Interviewer: The target is a bacterial MmcQ/YjbR family DNA-binding protein: MDRITVNPLTFADVCALAATLPSVEVGTSYGTPALKVRDKAFARLWEDGTTLVLKVPFAVRDHLLASAPATYFVTDHYLGYPAVLVRLGAANTEELTPLLEEAWRQVAPKRLLQEHERLHGDSKSQPG

The starting binder is a 112-residue nanobody, numbered sequentially along its chain: EVQLVESGGGLVQAGGSLRLSCVASGIIIRNREMAWYRQPPGNERDWVATIRGGSTVYADSVKGRFTVSRDNAKNTLYLQMNSLEPEDTATYYCWDPKNYIWGQGTLVTVSS

Predicted complex (target, then binder):
């Protein structure tokens, strides 16, 4: 606690990063805080209070697990779900911001996706 | 404006080799994390390889056969693919994780 370190991200920091996305609400999922759009969760705080469960496509998860295993992991429970566990103490905002937007895109209604794409262009969407 | 443009795909016989290129604009690729993915026909996109700084990591299915490199002067990422198999048939994409941006893809077809 007394060493000089970069401040670990908290769930409040994650909420601030996601606040720029349309119609994002903070709620609960399985008894812990969650980020939702139209009542669909795309991220939630794990029961330990320091790990984020984040929706990601399986192929992106494979990349994260291979390239940054100190930050990203998966448990047996989540193997079959398109999600990755994020150690917030090891994460940084520059990496997490685009992942949060993609998670939002996976659950956002088509109308919100179309408006968001109009404002920011199509270069961030996956190939068709 | 960030753009990634893949090229070098084509038809190759099994056992052959092919080098793919990804020319980047709007970003500088030196030391930047970049990745290759592929999407087999009718299937979901699979991760192939990632280069991050001086380190590379590969999916098990391509280890020992594929090599990622970059030419910083040309701002270009490469995927050297050797000992190609029909199962390597896919559209190959380069990806910028920091901006979550994909290229348009280049098709590789490996015939038996």
């Amino acid at each position: 606690m007394d060493r000089i370190t970069v401040n670990p991200l908290t769930f409040a920091d994650v909420c601030a990063l996601a606040a720029t996305l349309p119609s994002v609400e903070v709620g609960t999922s399985y008894g812990t805080p969650a980020l939702k759009v139209r009542d669909k969760a795309f991220a939630r705080l794990w029961e330990d209070g320091t790990t984020l469960v984040l929706k990601v496509p399986f192929a992106v998860r494979d990349h994260l697990l291979a390239s940054a295993p100190a930050t990203y992991f998966v448990t047996d429970h989540y193997l079959g779900y398109p999600a990755v566990l994020v150690r917030l103490g090891a994460a940084n905002t520059e990496e997490l911001t685009p992942l949060l937007e993609e998670a939002w895109r996976q659950v956002a209604p088509k109308r919100l996706l179309q408006e968001h794409e109009r404002l920011h262009g199509d270069s961030k969407s996956q190939p068709g | 404006e960030v753009q990634l443009v893949e090229s070098g795909g084509g038809l190759v016989q099994a056992g052959g080799s092919l080098r793919l290129s990804c020319v980047a604009s709007g970003i500088i690729i030196r030391n930047r994390e970049m990745a290759w993915y592929r999407q087999p026909p009718g299937n979901e996109r699979d991760w192939v390889a990632t280069i991050r700084g001086g380190s590379t990591v590969y999916a098990d299915s391509v280890k020992g056969r594929f090599t990622v490199s970059r030419d910083n002067a040309k701002n270009t990422l490469y995927l050297q693919m050797n000992s190609l198999e029909p199962e390597d048939t896919a559209t190959y994409y380069c990806w910028d994780p920091k901006n979550y941006i994909w290229g348009q893809g280049t098709l590789v077809t490996v015939s038996s």

Where do they meet?

Designer: Mainly on the target's helical stretches A59 to S67 and E94 to E102, plus its tail around P127. Binder E33, T50, W47 and W95 surround target H63, while binder R52, K98 and Y100 meet target E95, E94 and E102, respectively. All structures and outcomes here are computed, and no experiment supports them.

Interviewer: Does K98→F make the nanobody a weaker binder?

Designer: Yes, a far weaker one in prediction. This CDR3 lysine forms a salt bridge with target E94, which phenylalanine cannot do, and the variant has no reliable placement. The starting design remains the parent sequence, the best so far, on which each round builds.

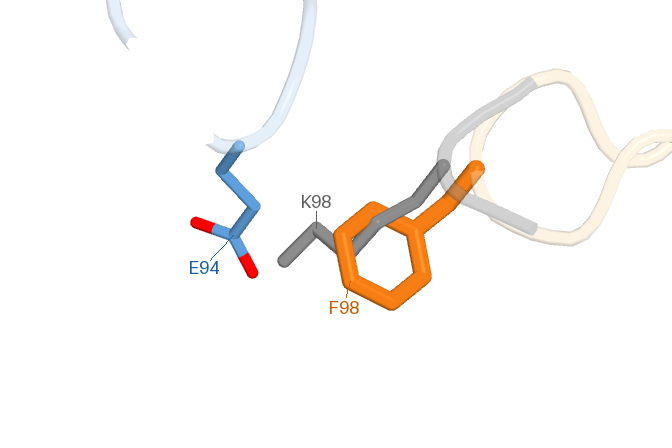
K98→F beside target E94, with the old side chain gray, the new one orange and target residues blue. The close-ups each come from a single predicted structure, whose polar contacts are dashed; the text counts only contacts that most of the models share.

Interviewer: True or false: E33→S + T50→L + W95→I would outperform the parent sequence.

Designer: False, it is predicted to underperform badly. All three original residues touch target H63, with T50 hydrogen-bonding to it. No convincing complex emerges, perhaps because that histidine's surroundings change so much at once.

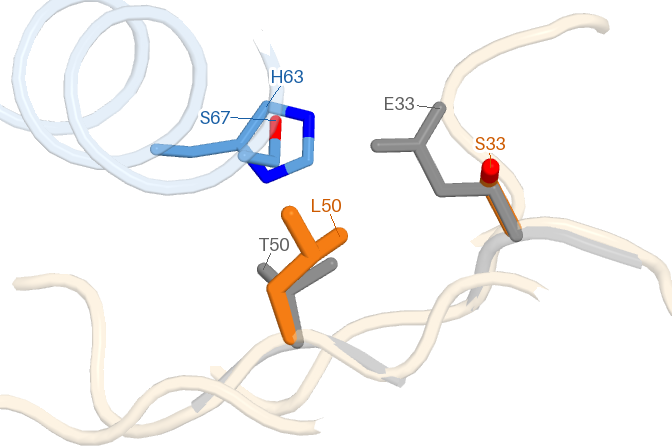
T50→L and E33→S overlaid on the earlier pose, near target H63 and S67.

Interviewer: Does Y100→A bind less well?

Designer: Yes, much less well, as modelled. The tyrosine lies against target E102, and alanine probably leaves that surface uncovered, though the variant's position is uncertain.

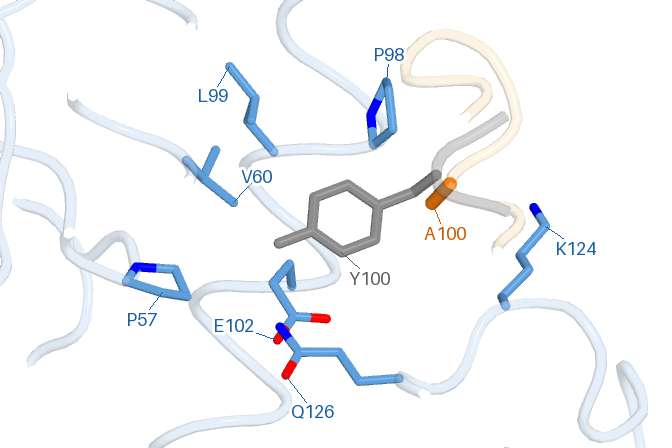
Y100→A overlaid on the earlier pose, near target V60, L99 and E102.

Interviewer: What would you expect from E33→I + Y100→R?

Designer: Expect much weaker binding. Arginine might seem suited to target E102, but isoleucine cannot keep binder E33's hydrogen bond to target S67. With no dependable pose, their effects remain unclear.

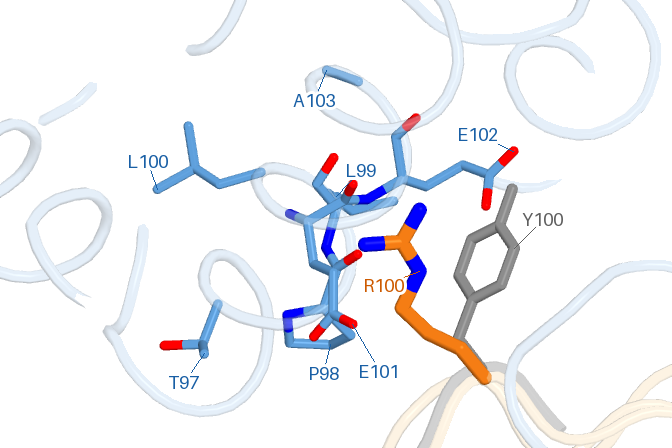
Y100→R overlaid on the earlier pose, near target L99 and E102.

Interviewer: Does E33→I + K98→R reduce affinity?

Designer: Yes, predicted affinity drops sharply, and no clear docking remains. Arginine keeps the charge that pairs with target E94 but changes its geometry, and isoleucine again cannot bond to target S67. Either could matter.

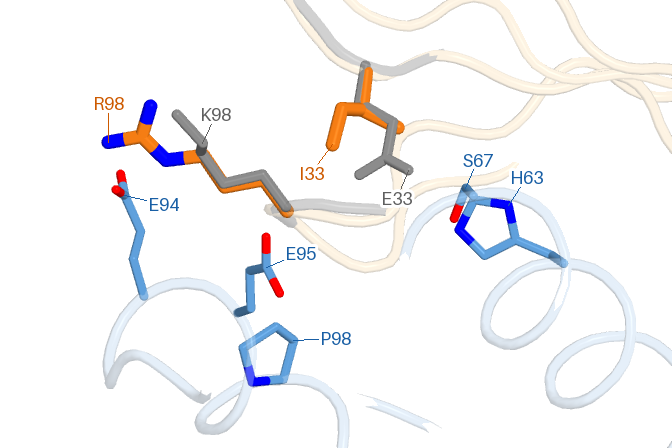
K98→R and E33→I overlaid on the earlier pose, near target H63, S67 and E94.

Interviewer: Does A35→S + R52→K hold on as well as before?

Designer: No, its computed hold is far poorer. Binder A35 only grazes target H63, while R52 forms a salt bridge with target E95. Lysine may not reproduce arginine's reach, but the new contacts are too uncertain to tell.

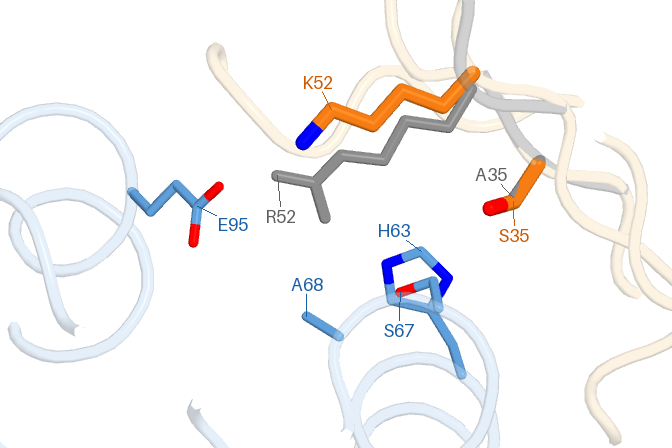
R52→K and A35→S overlaid on the earlier pose, near target H63 and E95.

Interviewer: Might E33→Y make a weaker binder?

Designer: Yes, far weaker by prediction, with no settled placement. Glutamate rests against target H63 and bonds to S67, and a bulky ring plausibly fits that space poorly.

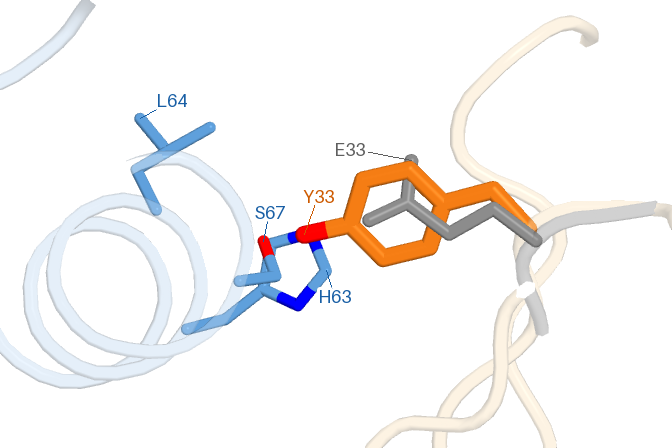
E33→Y overlaid on the earlier pose, near target H63, L64 and S67.

Interviewer: True or false: E33→D + P97→L would beat the parent sequence.

Designer: True, by a wide predicted margin, and both substitutions carry forward. The shorter aspartate hydrogen-bonds to target H63 instead of S67, despite sitting near the like charge of target E95. Proline only brushes target H63 and P98, whereas leucine nestles against E95 and L99, plausibly adding nonpolar contact. Neither substitution can be credited alone. Elsewhere, binder Y37 moves its hydrogen bond from the target's A59 backbone to H63, and some tail contacts disappear.

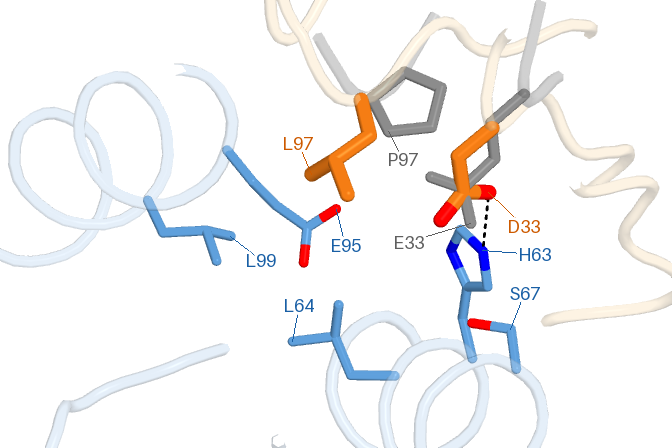
E33→D + P97→L among target H63, S67, E95 and L99.

Interviewer: Does R52→K + K98→F bind less well than this new parent sequence?

Designer: Yes, far less well in prediction, with no trustworthy pose. The original residues form salt bridges with target E95 and E94, so altering one partner and removing the other is a likely cause.

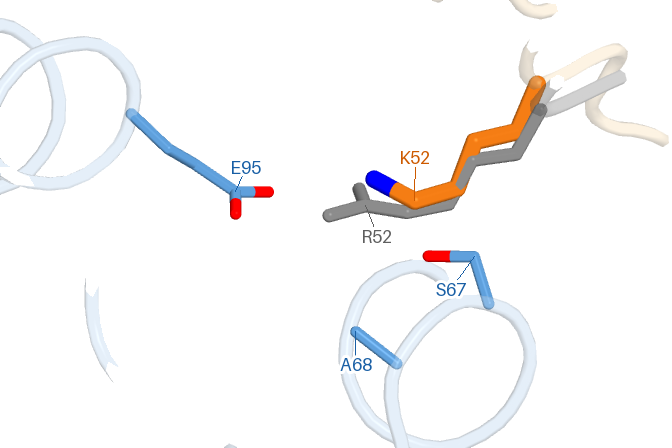
R52→K near target S67, A68 and E95.

Interviewer: What would you expect from Y58→S?

Designer: Expect much stronger binding, so S58 joins the parent sequence. Neither residue at this CDR2 position steadily touches the target. Binder D33 gains a hydrogen bond to target S67 and binder Y100 reaches target V60, while binder Y37 lets go of target H63. The effect seems indirect, and the contacts don't explain its size.

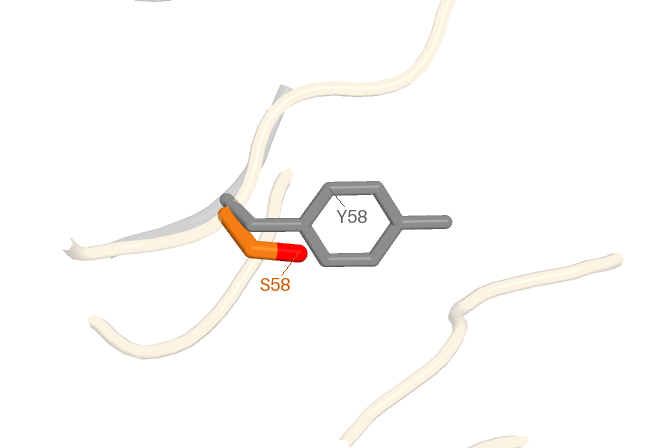
Y58→S, with no target residue close enough to draw.

Interviewer: Does R52→E reduce affinity?

Designer: Yes, modelled affinity falls steeply, and the binder cannot be placed reliably. Arginine touches target S67 and pairs with E95. Glutamate presumably turns that attraction into repulsion.

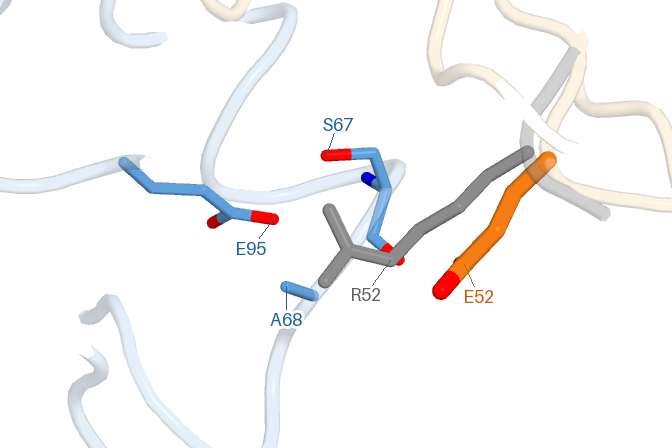
R52→E overlaid on the earlier pose, near target S67 and E95.

Interviewer: Does L97→I still hold on as well?

Designer: No, it is predicted to hold far less well. Leucine touches target L64, E95 and L99, whereas isoleucine misses L64, and binder D33 loses its hydrogen bonds to target H63 and S67. Branching closer to the backbone apparently disturbs the neighbouring fit.

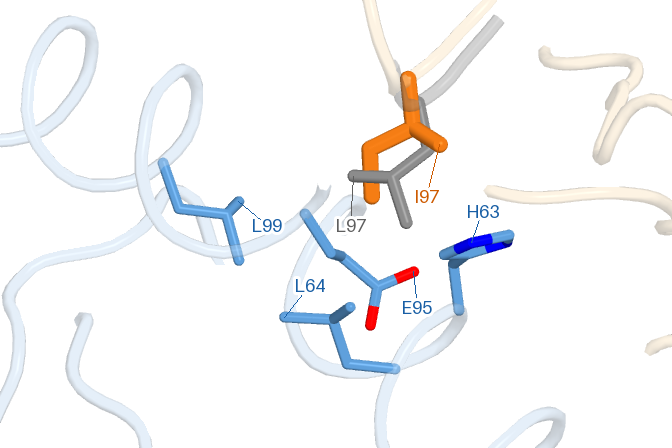
L97→I among target H63, L64, E95 and L99.

Interviewer: Can you tell me whether D33→L + Y100→E weakens the binder?

Designer: It does, greatly, in the prediction, and the pose changes. Leucine cannot make aspartate's hydrogen bonds and only skims target H63, E95 and P98. Position 100 keeps target V60 but leaves L99 and E102 for P57, possibly because E102 repels the new glutamate.

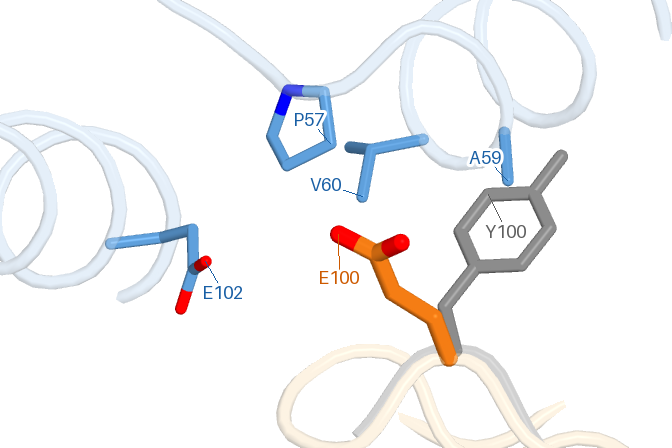
Y100→E near target P57, V60 and E102, with the old binder overlaid on the new pose.

Interviewer: True or false: D33→N + T50→L + L97→H would outperform the parent sequence.

Designer: False, computed binding is far worse, with no credible arrangement. Leucine cannot keep binder T50's hydrogen bond to target H63, asparagine alters another partner of that histidine, and a polar ring replaces the leucine facing target L64 and L99. Any of these could contribute.

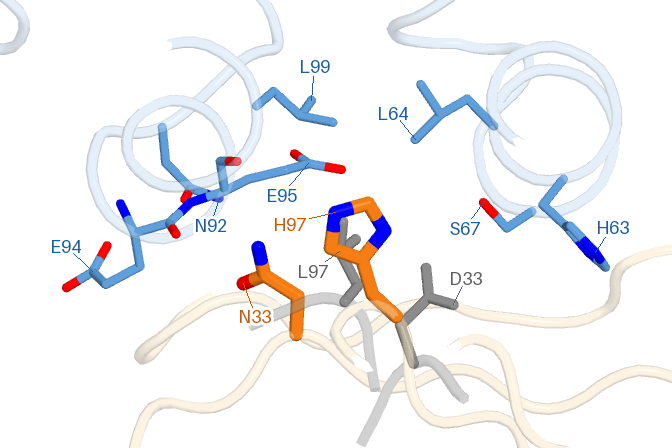
L97→H and D33→N near target H63, L64, S67 and L99.

Interviewer: Does T50→S + V57→N + Y100→E bind less well?

Designer: Yes, much less well as modelled, and its placement is unresolved. Serine could still bond to target H63, but asparagine puts a polar group where valine meets target A66, and glutamate replaces the ring beside acidic target E102. Their effects cannot be separated here.

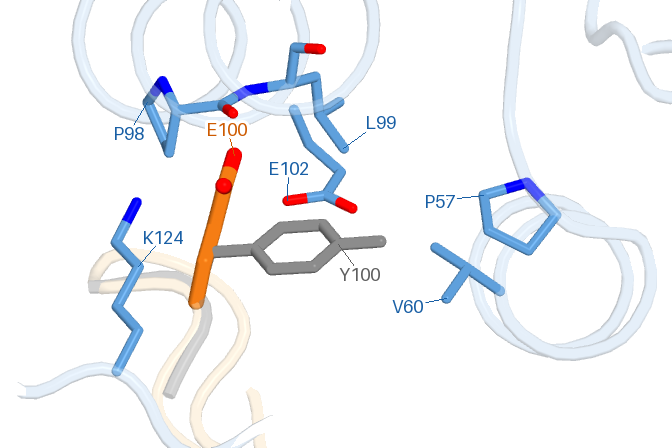
Y100→E overlaid on the earlier pose, near target V60, L99 and E102.

Interviewer: What would you expect from A35→L + N99→R + Y100→F?

Designer: Expect a large loss of binding. Leucine touches target H63 as alanine does, and arginine just brushes target D122, where asparagine has no steady contact. Phenylalanine keeps target E102 but loses V60 and L99, and binder D33's hydrogen bonds vanish. Crowding near the histidine or the missing tyrosine hydroxyl might be responsible.

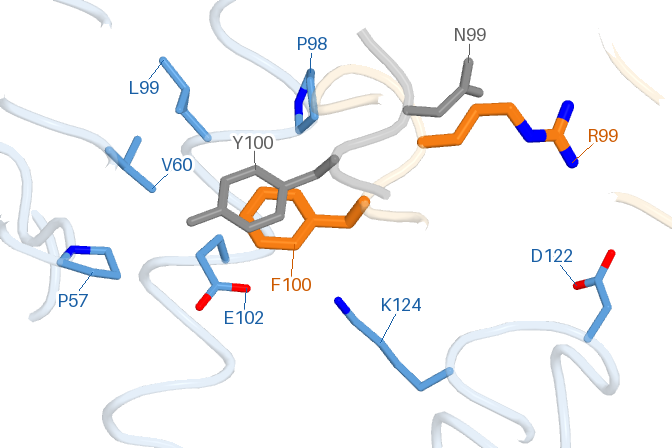
Y100→F and N99→R near target V60, L99, E102 and D122.

Interviewer: Does T50→H + R52→L reduce affinity?

Designer: Yes, the predicted reduction is large, and no pose is convincing. Leucine cannot replace arginine's salt bridge to target E95, and histidine may be too big where threonine bonds to target H63.

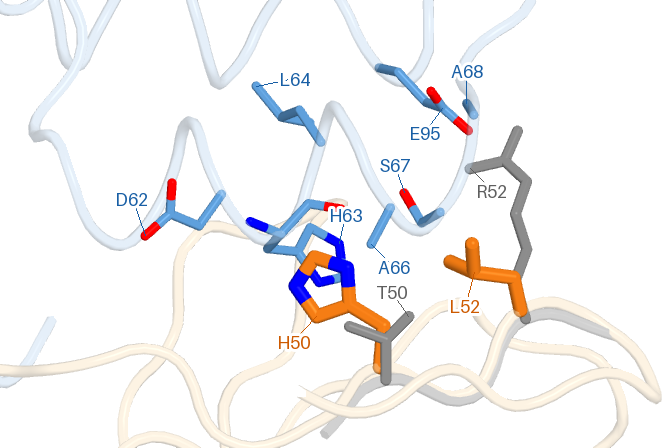
R52→L and T50→H overlaid on the earlier pose, near target H63, S67 and E95.

Interviewer: Does I28→T + T50→S + V57→P hold on as well as before?

Designer: Yes, and even better in prediction, so all three are kept. Serine preserves the hydrogen bond to target H63, with less packing than threonine. Proline retains valine's contact with target A66 and adds S67, while position 28 makes no steady contact either way. Binder R52 gains target A68, though binder D33 loses its bond to target S67. The gain belongs to the combination.

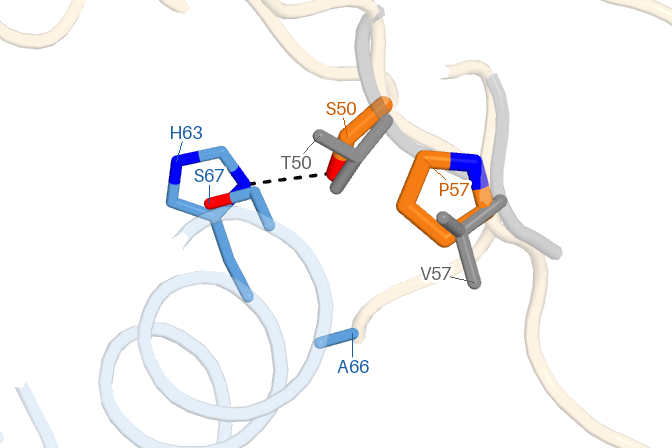
T50→S and V57→P near target H63, A66 and S67.

Interviewer: Which design is best overall?

Designer: The one carrying I28→T + E33→D + T50→S + V57→P + Y58→S + P97→L, predicted to bind far better than the start: EVQLVESGGGLVQAGGSLRLSCVASGITIRNRDMAWYRQPPGNERDWVASIRGGSTPSADSVKGRFTVSRDNAKNTLYLQMNSLEPEDTATYYCWDLKNYIWGQGTLVTVSS

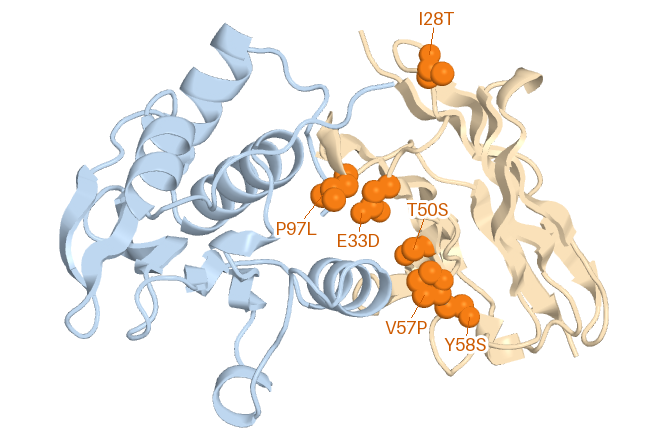
The final complex, with the target pale blue, the binder pale orange and the changed side chains as orange spheres.

Interviewer: So what does this target want from a binder?

Designer: The predictions favor short hydrogen-bonding partners for target H63: aspartate at binder position 33 and serine or threonine at 50. They favor arginine at 52 for target E95, leucine at 97 against target E95 and L99, and tyrosine at 100 across target V60, L99 and E102. Compact, nonpolar proline or valine at 57 suits target A66, and serine beats tyrosine at 58 without steady contact.

Binder Y37, W47, W95 and W102 provide an aromatic surface against the target helix from A59 to A66, though none is changed alone. Lysine at 98 fares better than phenylalanine, although its salt bridge is not among the final contacts.

The predictions argue against bulky or nonpolar residues at 33, reversed charge at 52, isoleucine at 97 and alanine at 100. Larger residues at 50 and glutamate at 100 also look unfavorable, but that evidence comes only from combined substitutions.